# An antibody Fv against the helical face of tubulin-specific chaperone A

One lysine stood out on the helical face of tubulin-specific chaperone A from flowering plants (Mesangiospermae). The starting antibody Fv met both sides of its character, pairing an aspartate with its charge and laying a tyrosine against it. All structures and binding effects described here were computed, and none should be taken as an experimental finding.

Target sequence: MATLRNLKIKMSTCKRIVKELRSYEKDVEKEAAKTADMKEKGADPYDLKQQENVLAESRMMVPDCHKRLEAALADLKATLIGEAESTIAEVEAVVKPTEE

Starting Fv: VH: EVQLQQSGPELVQPGASVKISCKTSGYNFAIYSIHWVKQSHGKSLEWIGGIGLSSGITSYKQSFKDKATLTVDKSSSTAYMELNSLTSEDSAVYYCATFGGGYWGQGTLVTVSA VL: DILLTQSPAILSVSPGERVSFSCRASQSVDDNLHWFQQRINGSPRLLIEYASDLQSGIPSRFSGSGSGTDFTLTINSVESEDIADYYCQQEDSRPYTFGSGTKLEIK

A model of the two together, with the target as the first chain:
């Protein structure tokens, strides 16, 4: 029960980070389009610089999110493997070969 | 379990600054980003910005970019939000939460007295 | 900015009744719409993520549906502990935004 709950939490965490990553990718597209529009319309240089900083900020979120996803996935895999190994050991202890 | 524990209420004068803490504990806090939300009395919730606990990378709602500063102390697993140049419009309850809203702090009341 | 319009502002129902909360987005947010409960003096609590995914520990009487621009939170049989404010939130594009909320009252 607690072990299954722990696995569900880790699975949910991975799924959330995937959704978060997709959100950041959308943000990069949006901010890049906004920056291009500002350049085309001859926006104030100060406003354009601020927008370029926003775009750069958004772009840094993507590789950061990838790194977090890798960590969350590794943690999920380790937990799953540990549970499987524990169960196998328990079953093997019951399924002893018959001695001669 | 993830837990978010915020610092206590603040009563401050206009023009002052306040720094709110959000201490995280529990399952692998390094994989979370912390987002800050403002709730003024009788009003809905407003997203301020977020910060990655491991990376310190920030993002802000544009209207808060000159008002709020988000930082993190990795050694204590604590995120911070500093609000500057306070006015009565900044009086609110401020929450920290994980991305997606799965875990929330208890809130920090900030009251800016005239 | 994506505007989330919640209606009605107040729902007043009897215990055991079925109640539905509406959230309408000003543009498509796909399924990136979340529902929160906030009891008096409490922090928001996530009920439903991604339009329809019930959070662990939330009673099964809560459900969510919809996609794109029209979303519904439903409580099949309202209980007294459900007295709270209910908010929708979109995380499809920044700035992330919340609806104005619907207050649930029990007669």
């Amino acid at each position: 029960m607690a072990t299954l709950r722990n696995l569900k939490i880790k699975m949910s965490t991975c799924k959330r980070i995937v959704k978060e990553l997709r959100s950041y990718e959308k943000d990069v597209e949006k901010e890049a389009a906004k920056t291009a529009d500002m350049k085309e319309k001859g926006a104030d240089p100060y406003d354009l610089k601020q927008q370029e900083n926003v775009l750069a900020e958004s772009r840094m979120m993507v590789p950061d999110c990838h790194k977090r996803l890798e960590a969350a996935l590794a943690d999920l895999k380790a937990t799953l493997i540990g549970e499987a190994e524990s169960t196998i050991a328990e079953v093997e202890a019951v399924v002893k070969p018959t001695e001669e | 379990e993830v837990q978010l524990q915020q610092s206590g209420p603040e009563l401050v004068q206009p023009g002052a600054s306040v720094k709110i803490s959000c201490k995280t504990s529990g399952y692998n806090f390094a994989i979370y980003s912390i987002h800050w939300v403002k709730q003024s009395h009788g009003k809905s919730l407003e997203w301020i910005g977020g910060i990655g606990l491991s990376s310190g990378i920030t993002s802000y709602k544009q209207s808060f970019k000159d008002k709020a500063t988000l930082t993190v102390d990795k050694s204590s697993s604590t995120a911070y939000m500093e609000l500057n140049s306070l006015t009565s419009e900044d009086s609110a309850v401020y929450y920290c939460a994980t991305f997606g809203g799965g875990y929330w702090g208890q809130g920090t009341l900030v009251t800016v007295s005239a | 900015d994506i505007l989330l319009t919640q209606s009605p502002a107040i729902l007043s129902v009897s215990p055991g009744e079925r109640v539905s909360f509406s959230c309408r987005a000003s543009q498509s947010v796909d399924d990136n719409l979340h529902w929160f409960q906030q009891r008096i003096n409490g922090s928001p609590r996530l009920l439903i993520e991604y339009a329809s995914d019930l959070q662990s520990g939330i009673p099964s009487r809560f459900s969510g549906s919809g996609s794109g621009t029209d979303f519904t939170l439903t409580i099949n049989s309202v209980e007294s502990e459900d007295i709270a404010d209910y908010y929708c939130q979109q995380e499809d594009s920044r700035p992330y935004t919340f609806g104005s909320g619907t207050k649930l009252e029990i007669k």

HC and LC mark the binder's heavy and light chains, and residues with neither label belong to the target. Numbering is sequential along each chain and follows no antibody scheme. A script chose the edits, and each variant was compared with its parent, the best design up to that point.

## The light-chain rim and the methionine patch

The first variant changed LC glutamine 55 to phenylalanine and LC serine 93 to tyrosine. The glutamine had hydrogen-bonded to Arg16, while the serine only grazed Asp27 and Lys30. Computed against the parent, the pair was flat for binding. LC Phe55 lay against Arg16, and LC Tyr93 against Lys26 and Lys30. Rings can cover the long stems of basic side chains, but here that may only have repaid the lost hydrogen bond.

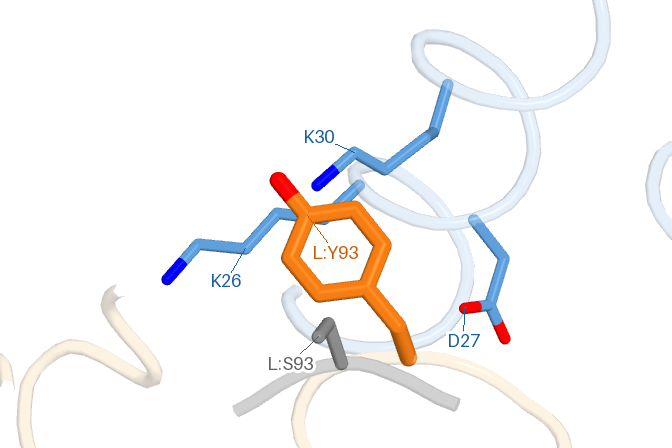
LC serine 93 to tyrosine near Lys26, Asp27 and Lys30, with the old side chain gray, the new one orange and target residues blue. Here and below, any dashes link polar atoms that lie close in one sampled model; the text follows the consensus of the predictions, so the two can differ.

Next, HC isoleucine 57 went to tyrosine and HC phenylalanine 99 to isoleucine. The former had rested on Met60, Met61 and Asp64, the latter on Glu20. This mutant was predicted to bind much as the parent did, and was set aside. HC Tyr57 covered the same patch, while HC Ile99 shifted to Arg16 and Arg68, apparently trading one set of contacts for another.

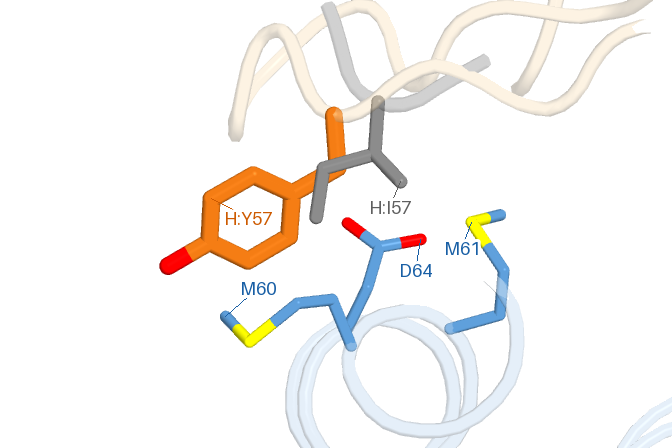
HC isoleucine 57 to tyrosine beside Met60, Met61 and Asp64.

## Around Lys19 and along CDR-H2

HC phenylalanine 99 to tyrosine came with LC tyrosine 50 to glutamine, replacing the rings that touched Glu20 and Lys19, respectively. The edits rendered the binder more potent in the prediction, and this became the parent. HC Tyr99 reached Lys19 as well as Glu20, and LC Gln50 stayed against Lys19. A hydroxyl and a flexible amide plausibly suited these charged surroundings, though this variant could not divide the credit.

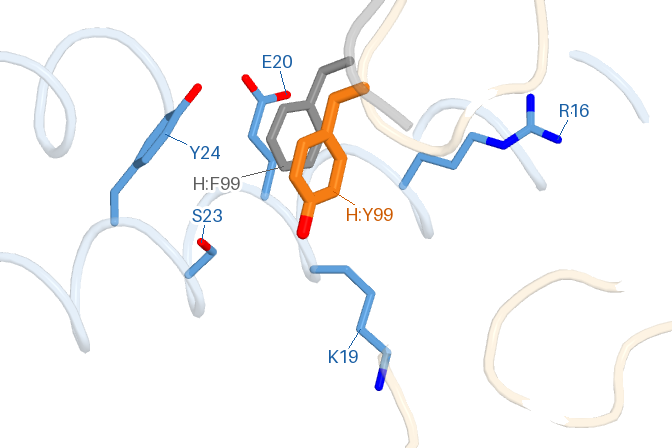
HC phenylalanine 99 to tyrosine among Arg16, Lys19, Glu20, Ser23 and Tyr24.

HC serine 55, hydrogen-bonded to Asp64, was then changed to proline, and LC asparagine 32, at the fringe of Lys19 and Lys26, to aspartate. The computed effect on binding was negative. The proline touched Asp64 but could donate no hydrogen bond, and the aspartate stayed peripheral. The backbone bond between HC Ile31 and Arg68 also disappeared, so lost polar contacts may have contributed.

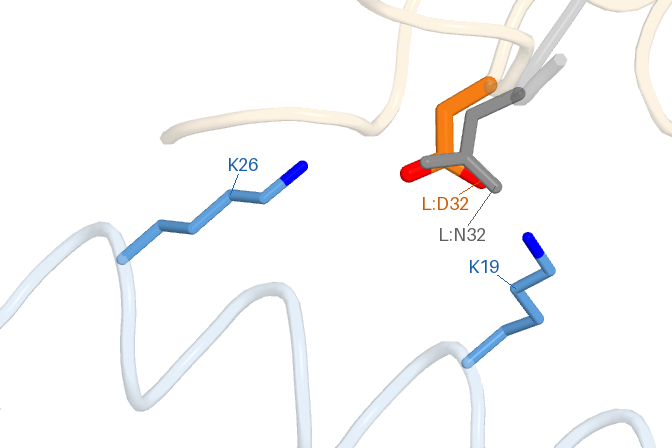
LC asparagine 32 to aspartate near Lys19 and Lys26.

Another variant took HC threonine 58 to valine and LC aspartate 31 to threonine. The old threonine had brushed Glu57, and the aspartate had formed a salt bridge with Lys19. Binding was expected to match that of the parent, which was retained. HC Val58 remained marginal, and LC Thr31 made no lasting contact. The salt bridge may have been worth little, as is common for ion pairs exposed to water.

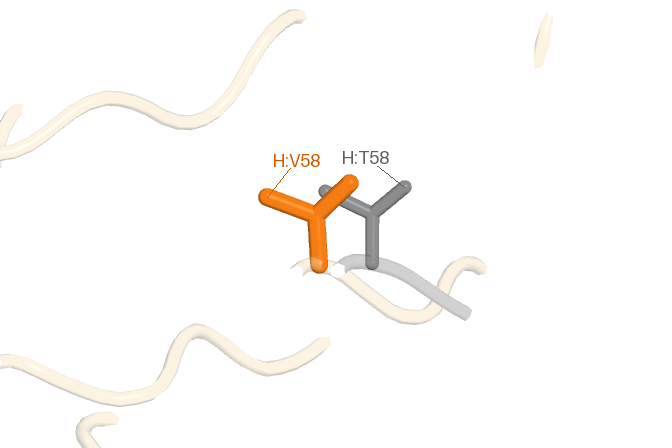
HC threonine 58 to valine, with no target residue near enough to draw.

LC asparagine 32 to aspartate was then made alone, again replacing a residue that scarcely reached Lys19 and Lys26. It left the binder less potent in the model. This time the aspartate did form a salt bridge with Lys19, but HC Tyr32 lost its packing against Thr13, as did LC Glu49 against Arg16. Both variants carrying it fared worse, perhaps because a loop already holding LC Asp30 and LC Asp31 accommodated more negative charge poorly.

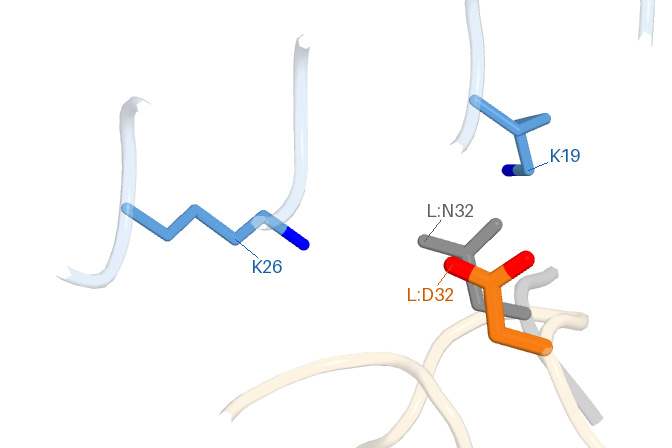
LC asparagine 32 to aspartate, shown with Lys19 and Lys26.

HC isoleucine 57 to glycine was paired with HC tyrosine 99 to phenylalanine. The isoleucine had covered Met60, Met61 and Asp64, and the tyrosine Lys19 and Glu20. Against the parent, computed binding fell. HC Phe99 kept both neighbours, whereas HC Gly57 hardly reached Met61. Uncovering the methionines seemed the likelier cause, although the missing hydroxyl could have contributed.

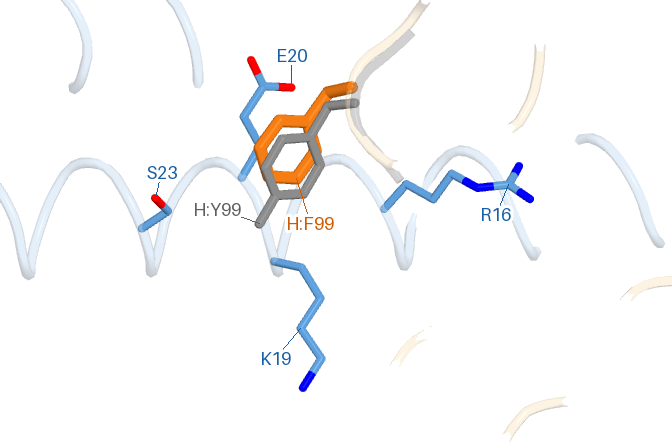
HC tyrosine 99 to phenylalanine among Arg16, Lys19, Glu20 and Ser23.

## The Arg68 flank and CDR-L2

HC alanine 30, which skimmed Arg68, went to aspartate, and HC serine 54, which had no stable partner, to leucine. The mutant was predicted to bind more avidly, and both edits were carried forward. HC Leu54 settled against Lys67 and Arg68, while HC Asp30 still only skimmed the arginine. HC Ser55 also gained a backbone bond with Asp64, and HC Lys65 a salt bridge with Glu57. Leucine covering the aliphatic stems of the basic pair was an attractive explanation, but neither edit was tested alone.

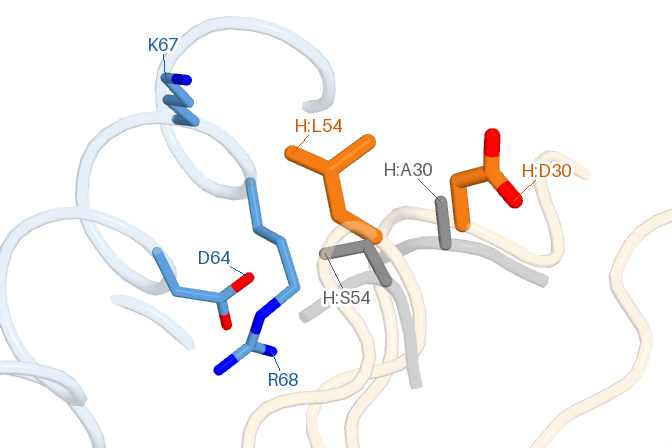
HC serine 54 to leucine and HC alanine 30 to aspartate near Asp64, Lys67 and Arg68.

On this parent, LC glutamine 50, lying against Lys19, was returned to tyrosine. The edit lowered the binder's predicted potency. The ring still touched Lys19, but HC Tyr99 no longer did, suggesting that the two tyrosines competed for room around the lysine. Because the edit stood alone, it showed a preference for glutamine over tyrosine in this setting.

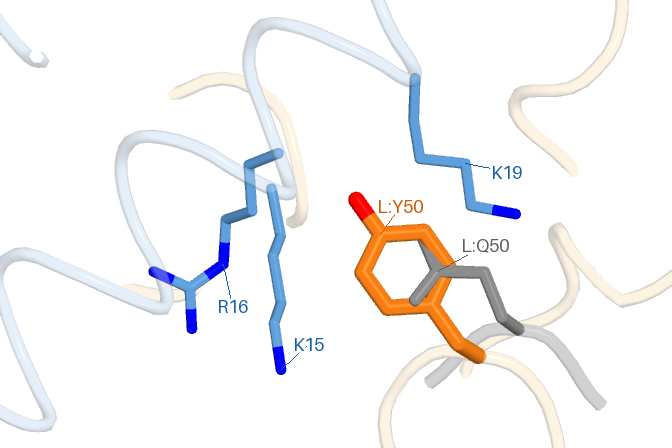
LC glutamine 50 to tyrosine beside Lys15, Arg16 and Lys19.

The same edit beside Lys19, LC glutamine 50 to tyrosine, was then combined with HC glycine 52 to serine, at a position just within reach of Asp64 and Arg68. Computed binding was level with the parent, so neither edit was kept. HC Ser52 hydrogen-bonded to Asp64, and LC Tyr50 contacted Arg16 and Lys19. Since the tyrosine alone had been unfavourable, the serine probably offset its cost.

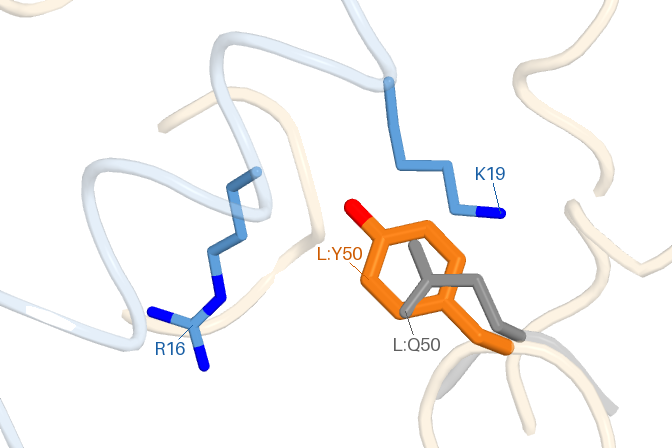
LC glutamine 50 to tyrosine, shown with Arg16 and Lys19.

## CDR-L3 and the surroundings of Asp64

LC glutamate 91 to leucine and LC tyrosine 96 to phenylalanine both concerned Ser23, which the glutamate had grazed and the tyrosine had hydrogen-bonded. This mutant was expected to bind less avidly than the parent. LC Leu91 found no new partner, and LC Phe96 leaned on Tyr24. HC Tyr99 picked up a bond to Ser23, but that apparently did not make up for removing the light chain's polar groups.

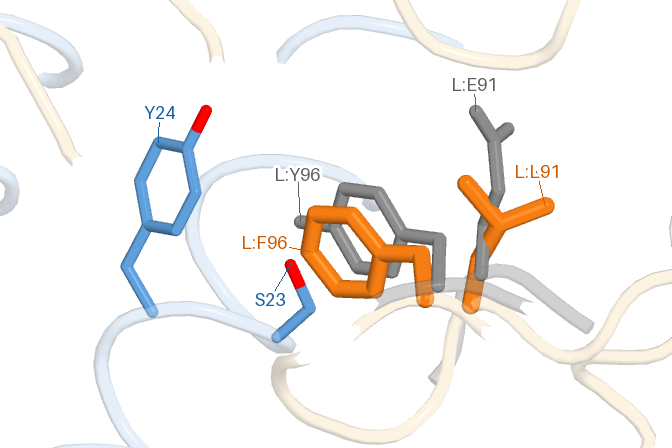
LC tyrosine 96 to phenylalanine and LC glutamate 91 to leucine near Ser23 and Tyr24.

HC glycine 52 to serine appeared again, now with HC isoleucine 57 to leucine. The glycine had sat at the edge of Asp64 and Arg68, and the isoleucine on Met60, Met61 and Asp64. Together the edits raised modelled potency and gave the next parent. HC Leu57 held the same patch, and HC Ser52 bonded to Asp64 while HC Ser55 gave up some contact there. A useful hydroxyl at HC 52 would fit both serine variants, though the leucine may also have helped.

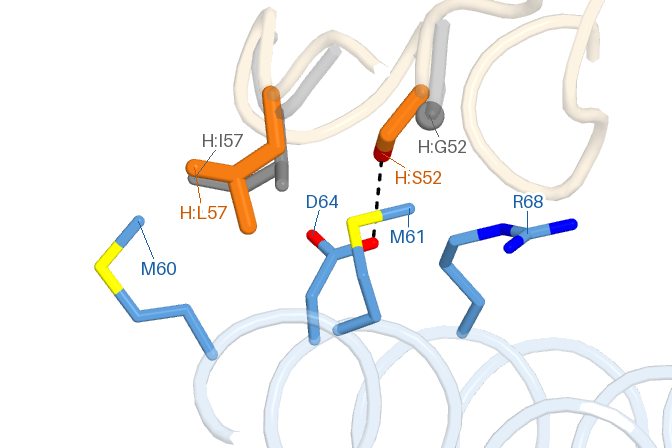
HC isoleucine 57 to leucine and HC glycine 52 to serine beside Met60, Met61, Asp64 and Arg68.

HC serine 52 then went to arginine and LC serine 93 to alanine. In the parent, the first bonded to Asp64 and the second to Asp27 and Lys30. The computed outcome was strongly negative for binding. HC Arg52 formed salt bridges with Glu20 and Asp64 and a hydrogen bond to Tyr24, but it brought its charge close to Arg68, and HC Ser33 lost its bond to Glu20. LC Ala93 kept neither of the serine's bonds. Repulsion, crowding and lost hydrogen bonds probably outweighed the new ion pairs.

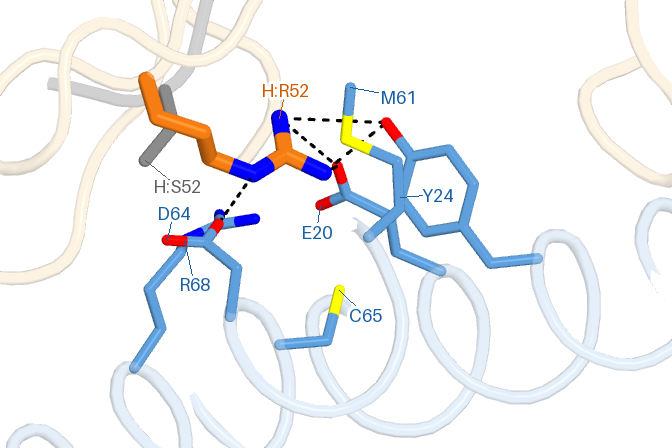
HC serine 52 to arginine among Glu20, Tyr24, Met61, Asp64, Cys65 and Arg68.

LC arginine 94 to leucine was a single edit. The arginine had lain against Tyr24 and Asp27, with a salt bridge to Asp27 and backbone hydrogen bonds to Asp27 and Lys30. The mutant was predicted to bind more avidly and became the parent. LC Leu94 kept the packing and the backbone bond to Lys30, while LC Tyr96 closed against Ser23 and HC Tyr99 against Arg16. Nonpolar bulk beside Tyr24 seemed to matter more than the charge pairing.

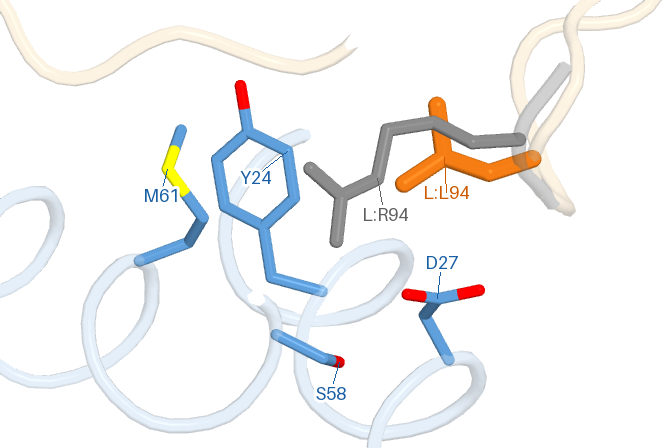
LC arginine 94 to leucine near Tyr24, Asp27, Ser58 and Met61.

## CDR-H1 and the aliphatic contacts

HC isoleucine 31 to alanine came with LC glutamate 91 to arginine. The isoleucine had nestled against Thr13, Ala71 and Ala72, with a backbone bond to Arg68, and the glutamate lightly touched Ser23. These edits rendered the binder far less potent in the prediction. The Fv adopted a different pose, leaving HC Ala31 loosely near Tyr24, Met61 and Arg68, and LC Arg91 just reaching Lys34. Trimming a hydrophobic anchor, reversing a charge, or both could have caused the move.

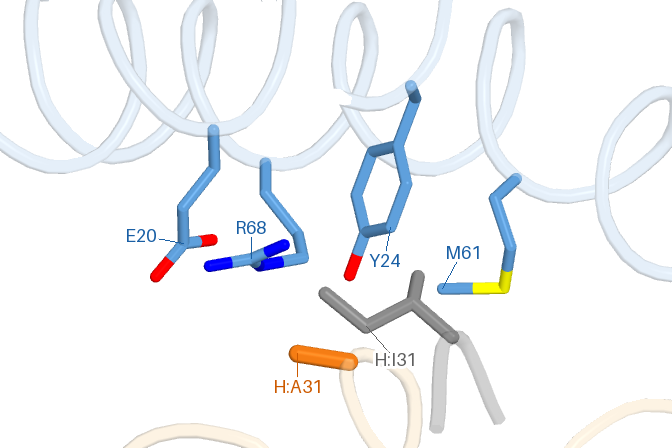
HC isoleucine 31 to alanine near Glu20, Tyr24, Met61 and Arg68, with the old binder laid onto the new pose.

HC leucine 57, on Met60, Met61 and Asp64, was changed back to isoleucine, and LC glutamine 50, on Lys19, to leucine. Computed binding was essentially unchanged, and the parent stayed. Both new residues kept their predecessors' partners. Unless opposing effects cancelled, HC 57 accepted either isomer, and the glutamine's merit may have been its modest size more than its amide.

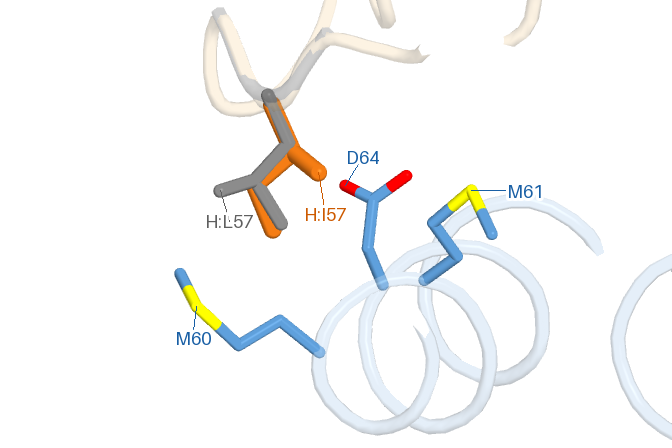
HC leucine 57 to isoleucine beside Met60, Met61 and Asp64.

## The whole interface

The best design was the variant that introduced LC Leu94, and its predicted binding was far better than that of the starting Fv. It also carried HC Asp30, HC Ser52, HC Leu54, HC Leu57, HC Tyr99 and LC Gln50.

Final Fv: VH: EVQLQQSGPELVQPGASVKISCKTSGYNFDIYSIHWVKQSHGKSLEWIGGISLLSGLTSYKQSFKDKATLTVDKSSSTAYMELNSLTSEDSAVYYCATYGGGYWGQGTLVTVSA VL: DILLTQSPAILSVSPGERVSFSCRASQSVDDNLHWFQQRINGSPRLLIEQASDLQSGIPSRFSGSGSGTDFTLTINSVESEDIADYYCQQEDSLPYTFGSGTKLEIK

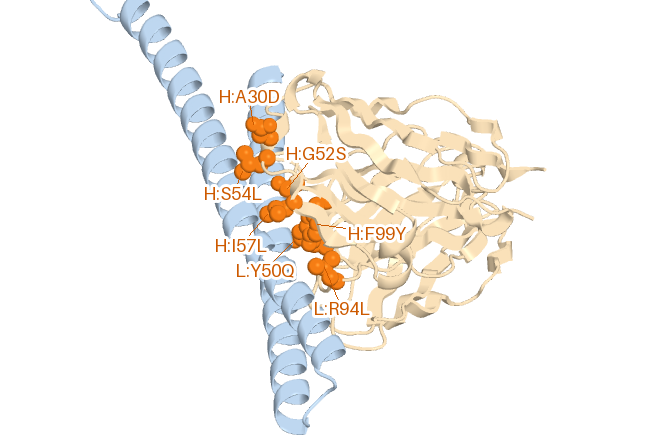
The final complex, with the target pale blue, the binder pale orange and side chains that differ from the start as orange spheres.

The predictions favoured aliphatic side chains spread across this highly charged face: HC 31 against Thr13, Ala71 and Ala72, HC 54 against Lys67 and Arg68, HC 57 over the methionines, and LC 94 beside Tyr24. Between them, the favoured designs placed hydroxyls, with serines at HC 52 and HC 55 for Asp64 and at HC 33 for Glu20, and tyrosines at HC 99 for Lys19 and at LC 96 for Ser23. A medium-sized side chain suited LC 50. Several of these preferences rested on paired edits, while HC Ser33 and the salt bridges from LC Glu49 to Arg16 and from LC Asp30 and LC Asp92 to Lys26 were never probed by an edit.

The predictions disfavoured aspartate at LC 32 and tyrosine at LC 50. They also went against variants that stripped bulk from HC 31 or HC 57, removed the hydroxyl at HC 55 or LC 96, replaced LC Glu91, or put arginine at HC 52. On the whole, they favoured close packing and well-placed hydrogen bonds over additional salt bridges.